The binder in this example covered a largely helical surface of its target, where charged, aromatic and small nonpolar side chains lie beside stretches of loop. The target was an unannotated protein from a freshwater metagenome, possibly a single domain of it, and the binder was a nanobody. Every structure and every effect on binding described here was a computational prediction, not an experimental measurement.

Target sequence: MLRDDADALDQLAETEFAAHEPLSLEIARLEKLPKAIRTRVLRLAIYAAGAPTGSLGADHITPIEAFITDWSGQGPSDLPGGVRVSRISGRLSLSR

Starting nanobody: QVQLQESGGGLVQPGGSLRLSCAASGSSFVPPIMGWYRQDPGKGRELVALINRRGRTIYAGSVKGRFTISRDNAKNTVYLEMSSLKPEDTAVYYCNAILLTDTEGGLAFWGQGTQVTVSS

Residues are numbered sequentially along each chain, without an antibody numbering scheme. In the starting model, the binder's CDR1 residue P32 packed against target E14, which also formed a salt bridge with CDR2 residue R53. Binder Y37, L50 and I98 gathered around target A48, while L100 in CDR3 lay against target D10, R40 and L44. Each mutant was made from the best design so far, called the parent, and compared with it. Mutations always refer to the binder.

The mutant L50->N/Y59->I/E104->R/G106->H ranked lower than the starting design. It could not be placed reliably on the target. Of the replaced residues, only L50 in CDR2 had packed firmly, against target A48. A polar amide may suit that methyl group poorly, although the other mutations could have contributed.

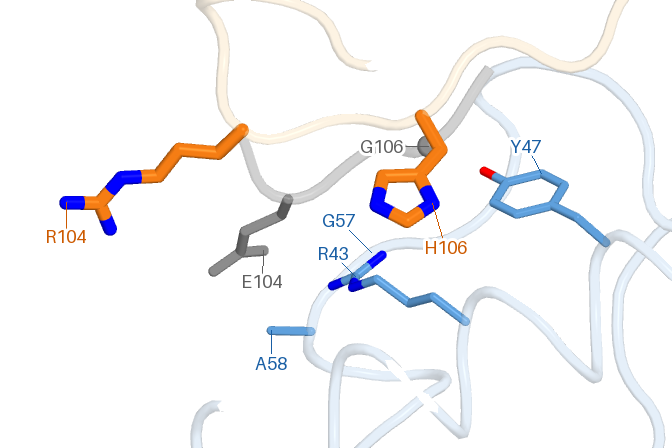
G106->H and E104->R overlaid on the parent's pose near target R43, Y47, G57 and A58, with old side chains gray, new ones orange and target residues blue. Only one of the repeated predictions is pictured each time, with dashes for its possible hydrogen bonds; the text goes by what most predictions agree on, which may be fewer bonds.

With T57->A/I58->S in CDR2, computed binding went up. I58 had rested on target P22, whereas the smaller serine met L23, and A57 grazed P22. Binder N52 now reached target F17, R56 hydrogen-bonded to the backbone of target A19, and I33 met target L44. Trimming these side chains may have let CDR2 settle closer. This mutant became the parent.

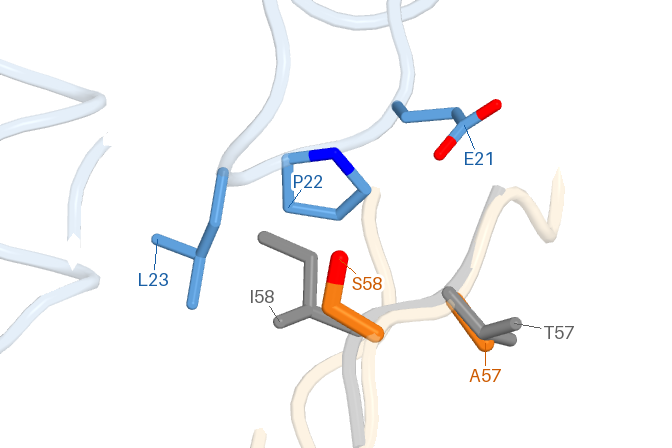
I58->S and T57->A beside target E21, P22 and L23, with the old binder overlaid on the new pose.

I98->R, in CDR3, was strongly favored by the calculation. Isoleucine had packed on target Y47. Arginine kept that contact and added hydrogen bonds to the backbone of Y47 and A51, suggesting that a longer, flexible side chain made better use of the site. Binder S58 and G106 also gained hydrogen bonds, to target L23 and T53 respectively. The mutation was carried forward.

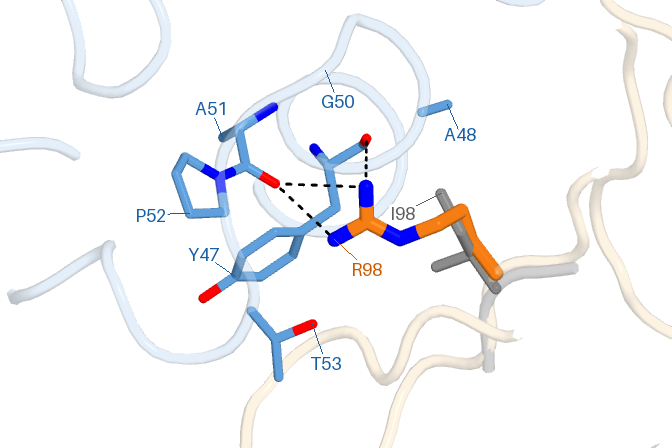
I98->R among target Y47, A48, A51 and T53.

Computed binding fell sharply for N52->D/A57->T/D102->N/L107->P. No dependable pose emerged. In the parent, CDR2 residue N52 packed on target F17 and A18 and hydrogen-bonded to the backbone of A18 and H20. Aspartate has a similar shape but cannot donate hydrogen bonds from its side chain, one plausible cause among the four mutations.

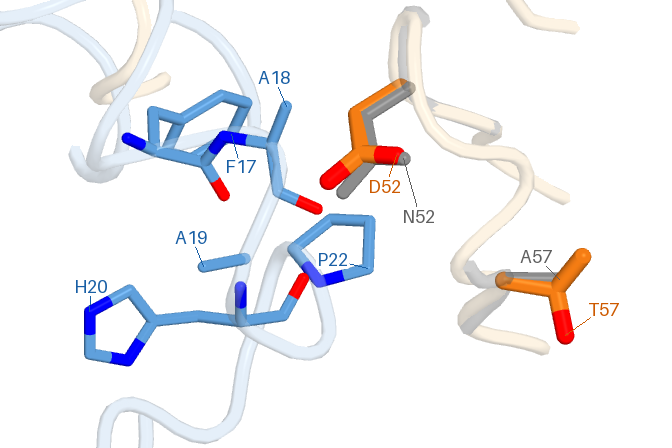
N52->D and A57->T on the parent's pose, near target F17, A18, H20 and P22.

The combination R53->K/R98->K/E104->D/G105->Y ranked below the parent. K53 preserved the salt bridge to target E14, and Y105 found target Y47. However, K98 lay against target A48 without arginine's contacts to Y47 and A51, and D104 lost a backbone hydrogen bond to target G54. Keeping the charges did not keep the contacts.

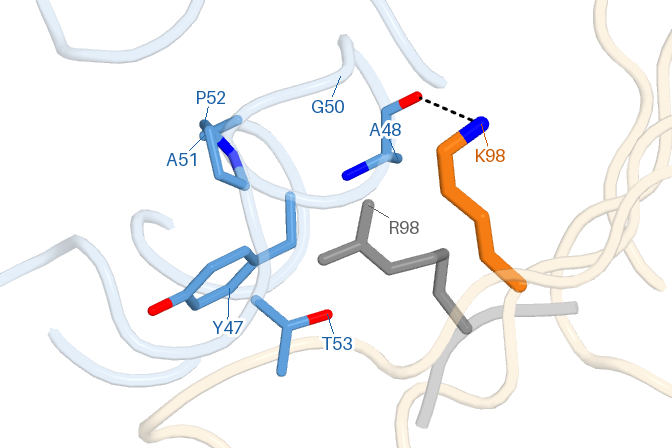
R98->K near target Y47, A48 and A51.

T101->D left computed binding essentially unchanged. Both side chains at this CDR3 position only brushed target D10, which may explain why an added negative charge mattered little. Binder L100 regained contact with target L44, but the parent was retained.

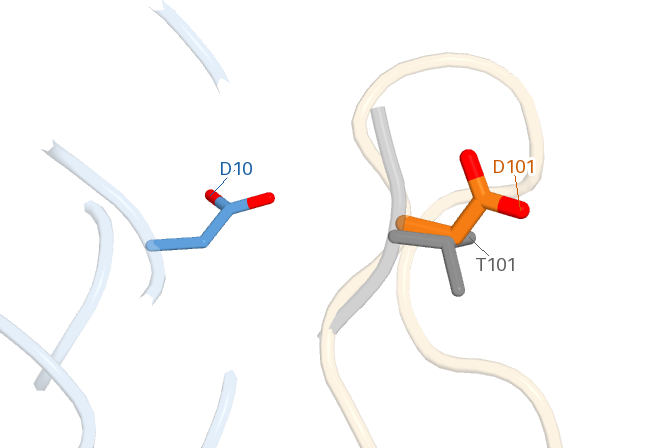
T101->D beside target D10.

The calculation strongly disfavored P32->A/L100->I. Proline had packed against target E14 and L44, while alanine scarcely reached E14. Isoleucine lost leucine's contacts with target D10 and R40, and binder R98 lost its bond to target A51. A smaller residue in CDR1 and an earlier branch in the CDR3 side chain could each have loosened the fit.

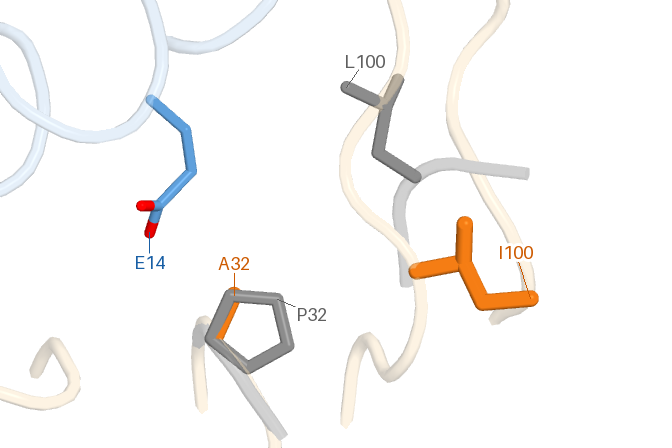
L100->I and P32->A near target E14, with the old binder overlaid on the new pose.

P32->A/R98->I ranked far lower than the parent, and its pose was uncertain. It removed both the proline ring lying on target E14 and L44 and the arginine that bonded to Y47 and A51. Isoleucine had already proved the poorer residue at position 98, so the cost of alanine could not be judged separately.

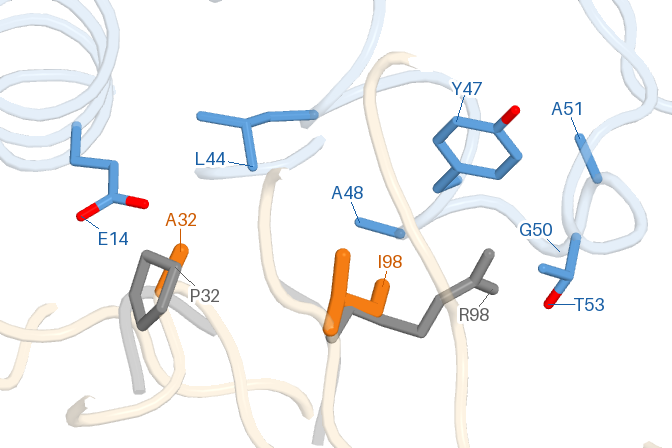
R98->I and P32->A near target E14, L44, Y47 and A51.

For P32->K/E104->L, computed binding went down steeply. Lysine formed a salt bridge with target D10 in place of proline's packing, while L104 lacked the backbone bond to target G54. In CDR2, L50 lost target A48 and N52 lost its packing on target F17 and A18. The new ion pair apparently could not repay these losses.

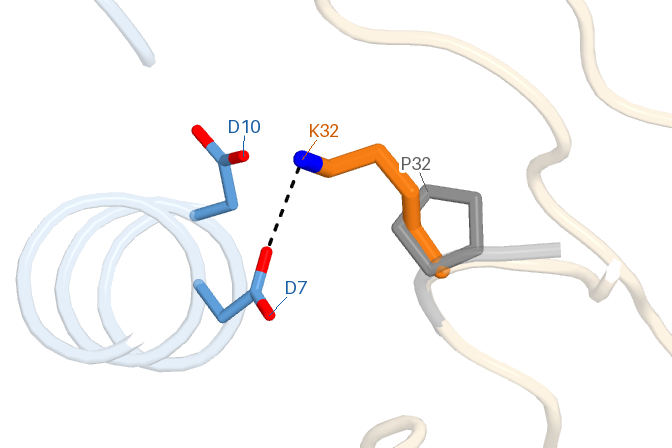
P32->K near target D7 and D10, with the old binder overlaid on the new pose.

The CDR2 mutant L50->E/N52->Q was heavily disfavored, and the calculation found no convincing placement for it. L50 had occupied a nonpolar patch formed by target P22, L23 and A48, where burying a carboxylate would probably be costly. Glutamine kept the amide of N52, but its extra length may have spoiled the hydrogen bonds to target A18 and H20.

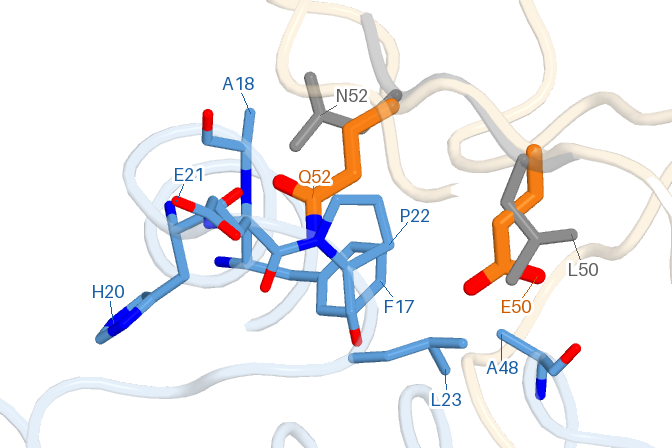
N52->Q and L50->E on the parent's pose, among target F17, A18, H20, P22, L23 and A48.

I33->V/R56->I/T101->D/L107->R ranked higher. R56 in CDR2 had bonded to the backbone of target A19 but sat near the like charge of target R91. Isoleucine gave up that bond, still packed on target H20 and E21, and presumably relieved the repulsion. V33 kept target F17 and A48 while losing P22, and D101 and R107 made little or no contact. Meanwhile, binder L100 gained packing on target E14 and L44 and a backbone hydrogen bond to E14. No single mutation could be credited, and all four passed into the new parent.

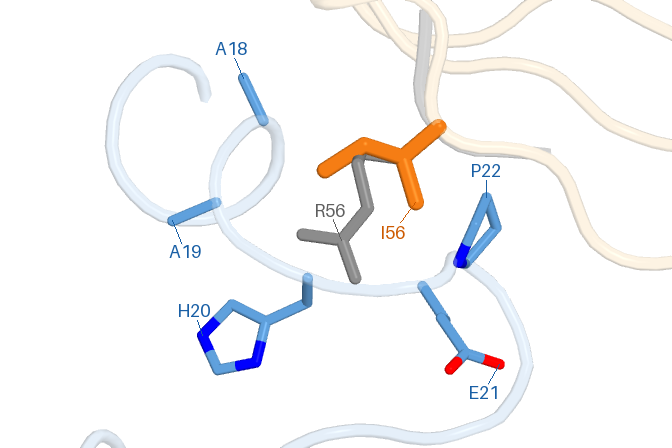
R56->I beside target A19, H20 and E21.

A large drop in computed binding followed P32->A/N52->K/R98->F/L100->I. The model gave no trustworthy pose. Every replaced residue had been engaged, P32 and L100 with target E14 and L44, N52 with F17, A18 and H20, and R98 with Y47 and A51. With all three CDRs disturbed, the cause could not be localized.

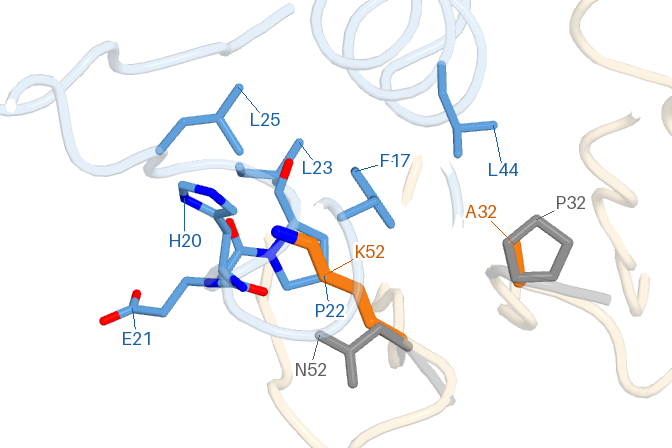
N52->K and P32->A on the parent's pose, near target F17, H20, P22 and L44.

F29->Y/N52->S/R53->Y/G106->Q also ranked well below the parent, with no well-defined complex. Tyrosine could not supply the charge that R53 had paired with target E14, and serine was probably too short to reproduce the contacts of N52. Binder F29 and G106 had only skimmed the target.

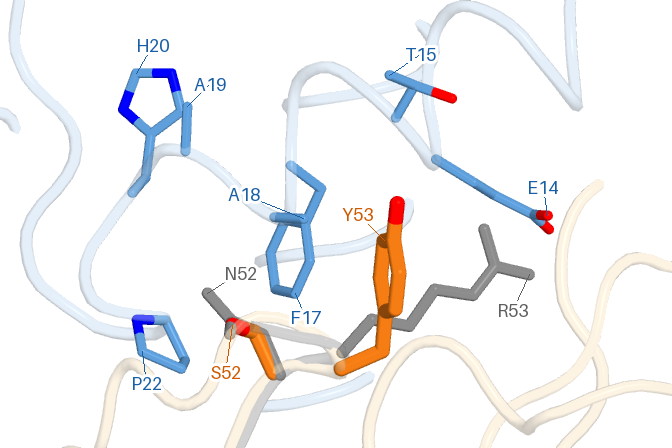
N52->S and R53->Y on the parent's pose, near target E14, F17, A18 and H20.

The calculation went strongly against S58->G/L99->I/L100->I/R107->K. Glycine lost serine's packing on target P22 and L23 and its hydrogen bond to the L23 backbone. I100 kept most of leucine's contacts, exchanging target R40 for A13, and positions 99 and 107 remained peripheral. Binder R98 and G105 lost hydrogen bonds to target A51 and G54, so the damage may have been spread over CDR2 and CDR3.

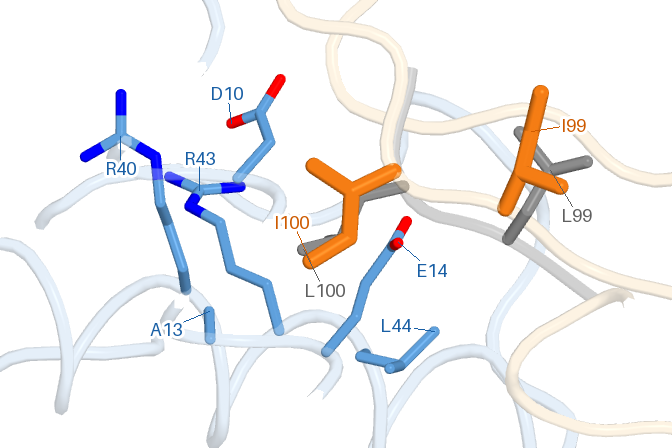
L100->I and L99->I near target D10, A13, E14, R40 and L44.

With L50->F/L99->N/L100->G/D102->E, computed binding was much weaker and the pose unresolved. Glycine removed the side chain that had spanned target D10, E14, R40 and L44. Phenylalanine may have been too bulky for the patch under L50, and glutamate may have altered the salt bridge from binder D102 to target R3.

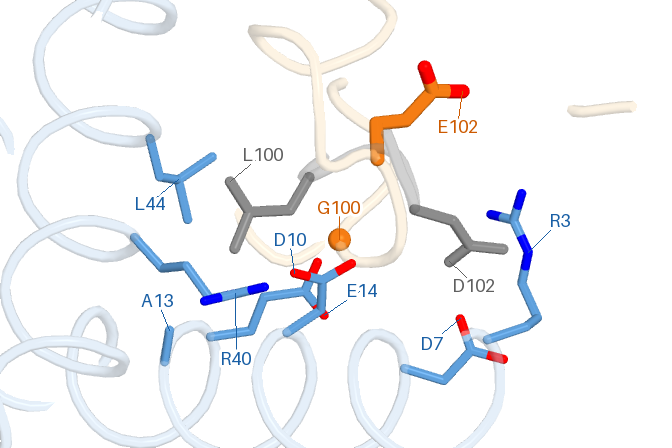
L100->G and D102->E on the parent's pose, near target R3, D10, E14, R40 and L44.

R98->M was favored by the calculation. Methionine gave up the hydrogen bonds to target Y47 and A51 and packed against L44, Y47 and T53. Since this was the only mutation, neither those bonds nor the positive charge was essential. The site appeared to reward a long, flexible side chain lying along Y47, with broader nonpolar contact serving better than a polar tip. M98 was carried forward.

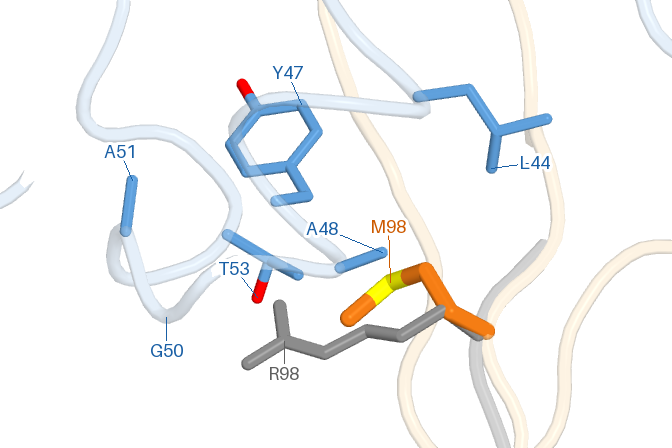
R98->M among target L44, Y47, A51 and T53.

S58->M/G105->I ranked far below this parent and lacked a credible pose. Methionine replaced the small, hydrogen-bonding serine beside target P22 and L23, and isoleucine added bulk where CDR3 passed target Y47. Either could have crowded the interface.

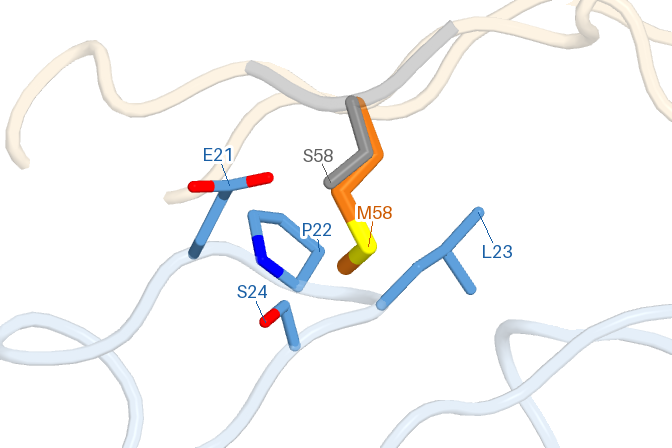
S58->M on the parent's pose, beside target E21, P22, L23 and S24.

Computed binding dropped markedly for A57->E/M98->I/L100->K/R107->T, whose placement was again unreliable. The shorter, branched I98 probably could not match methionine's reach across target L44, Y47 and T53. K100 brought a charge near target D10 and E14, but also near R40 and the nonpolar L44. Positions 57 and 107 had made only glancing contacts.

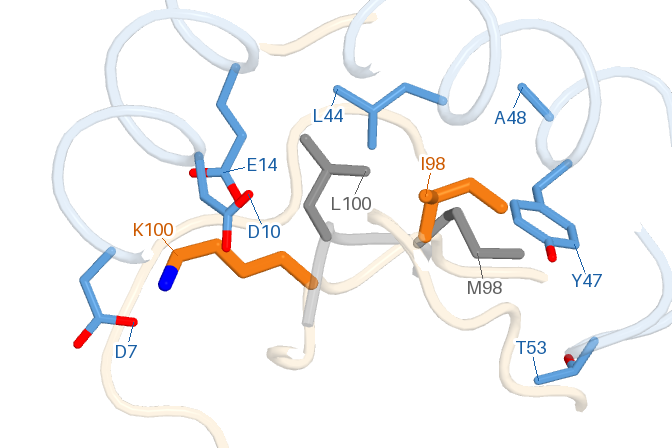
L100->K and M98->I near target D10, E14, L44, Y47 and T53.

P32->Y/R54->Y/D102->E/E104->D was strongly disfavored. The binder shifted on the target, and Y32 kept none of proline's packing. Y54 hydrogen-bonded to target Q11, whereas arginine had lain on A18. Backbone bonds from positions 102 and 104 to target D10 and Y47 disappeared, as did the packing of binder V33. New contacts in the shifted pose evidently did not compensate.

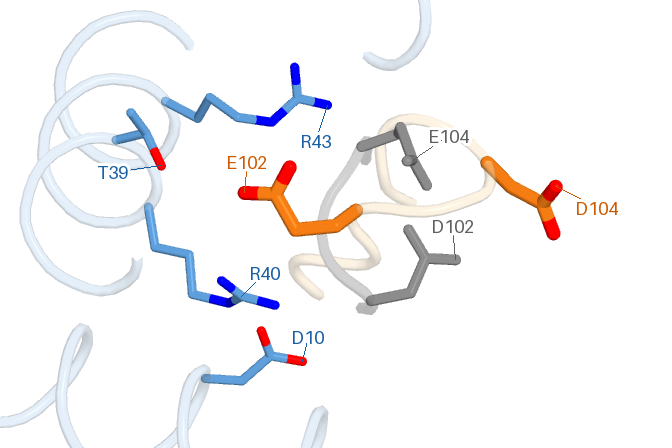
D102->E and E104->D near target D10, T39, R40 and R43.

The best design was therefore the parent carrying M98. It differed from the start by I33->V/R56->I/T57->A/I58->S/I98->M/T101->D/L107->R, ranked far higher, and had a confidently predicted interface.

Final nanobody: QVQLQESGGGLVQPGGSLRLSCAASGSSFVPPVMGWYRQDPGKGRELVALINRRGIASYAGSVKGRFTISRDNAKNTVYLEMSSLKPEDTAVYYCNAMLLDDTEGGRAFWGQGTQVTVSS

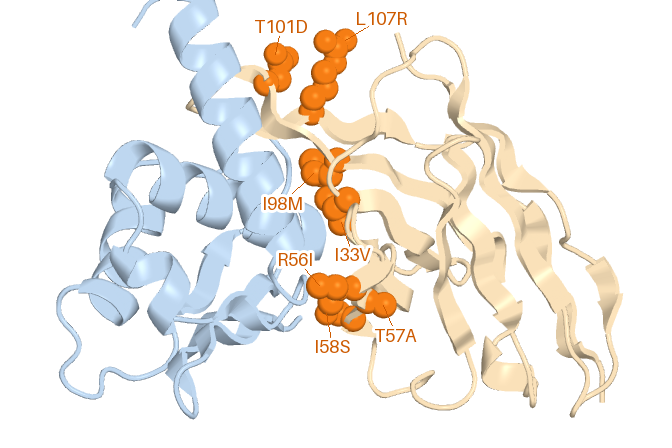
The final complex, with the target pale blue, the binder pale orange and side chains that differ from the start shown as orange spheres.

The predictions favored a binder that covered the target's helices with closely fitting, mostly nonpolar side chains. The clearest evidence concerned binder position 98, where a long, flexible residue against target Y47 was preferred, methionine over arginine and arginine over isoleucine. Binder P32 and L100 packed around target E14 and L44, with R53 supplying a positive partner for E14. At the target loop from H20 to L23, the predictions favored a medium-sized aliphatic residue at binder position 50, a neutral amide at 52, an uncharged residue at 56, and small residues at 57 and 58, with serine bonding to the backbone of target L23.

The calculation disfavored every mutant that replaced P32, L50, N52 or L100, even conservatively, although each carried other mutations as well. With the same caution, the predictions argued against polar or bulky groups at binder position 50, against either enlarging or removing the side chain of S58, and against trading established packing for a new salt bridge.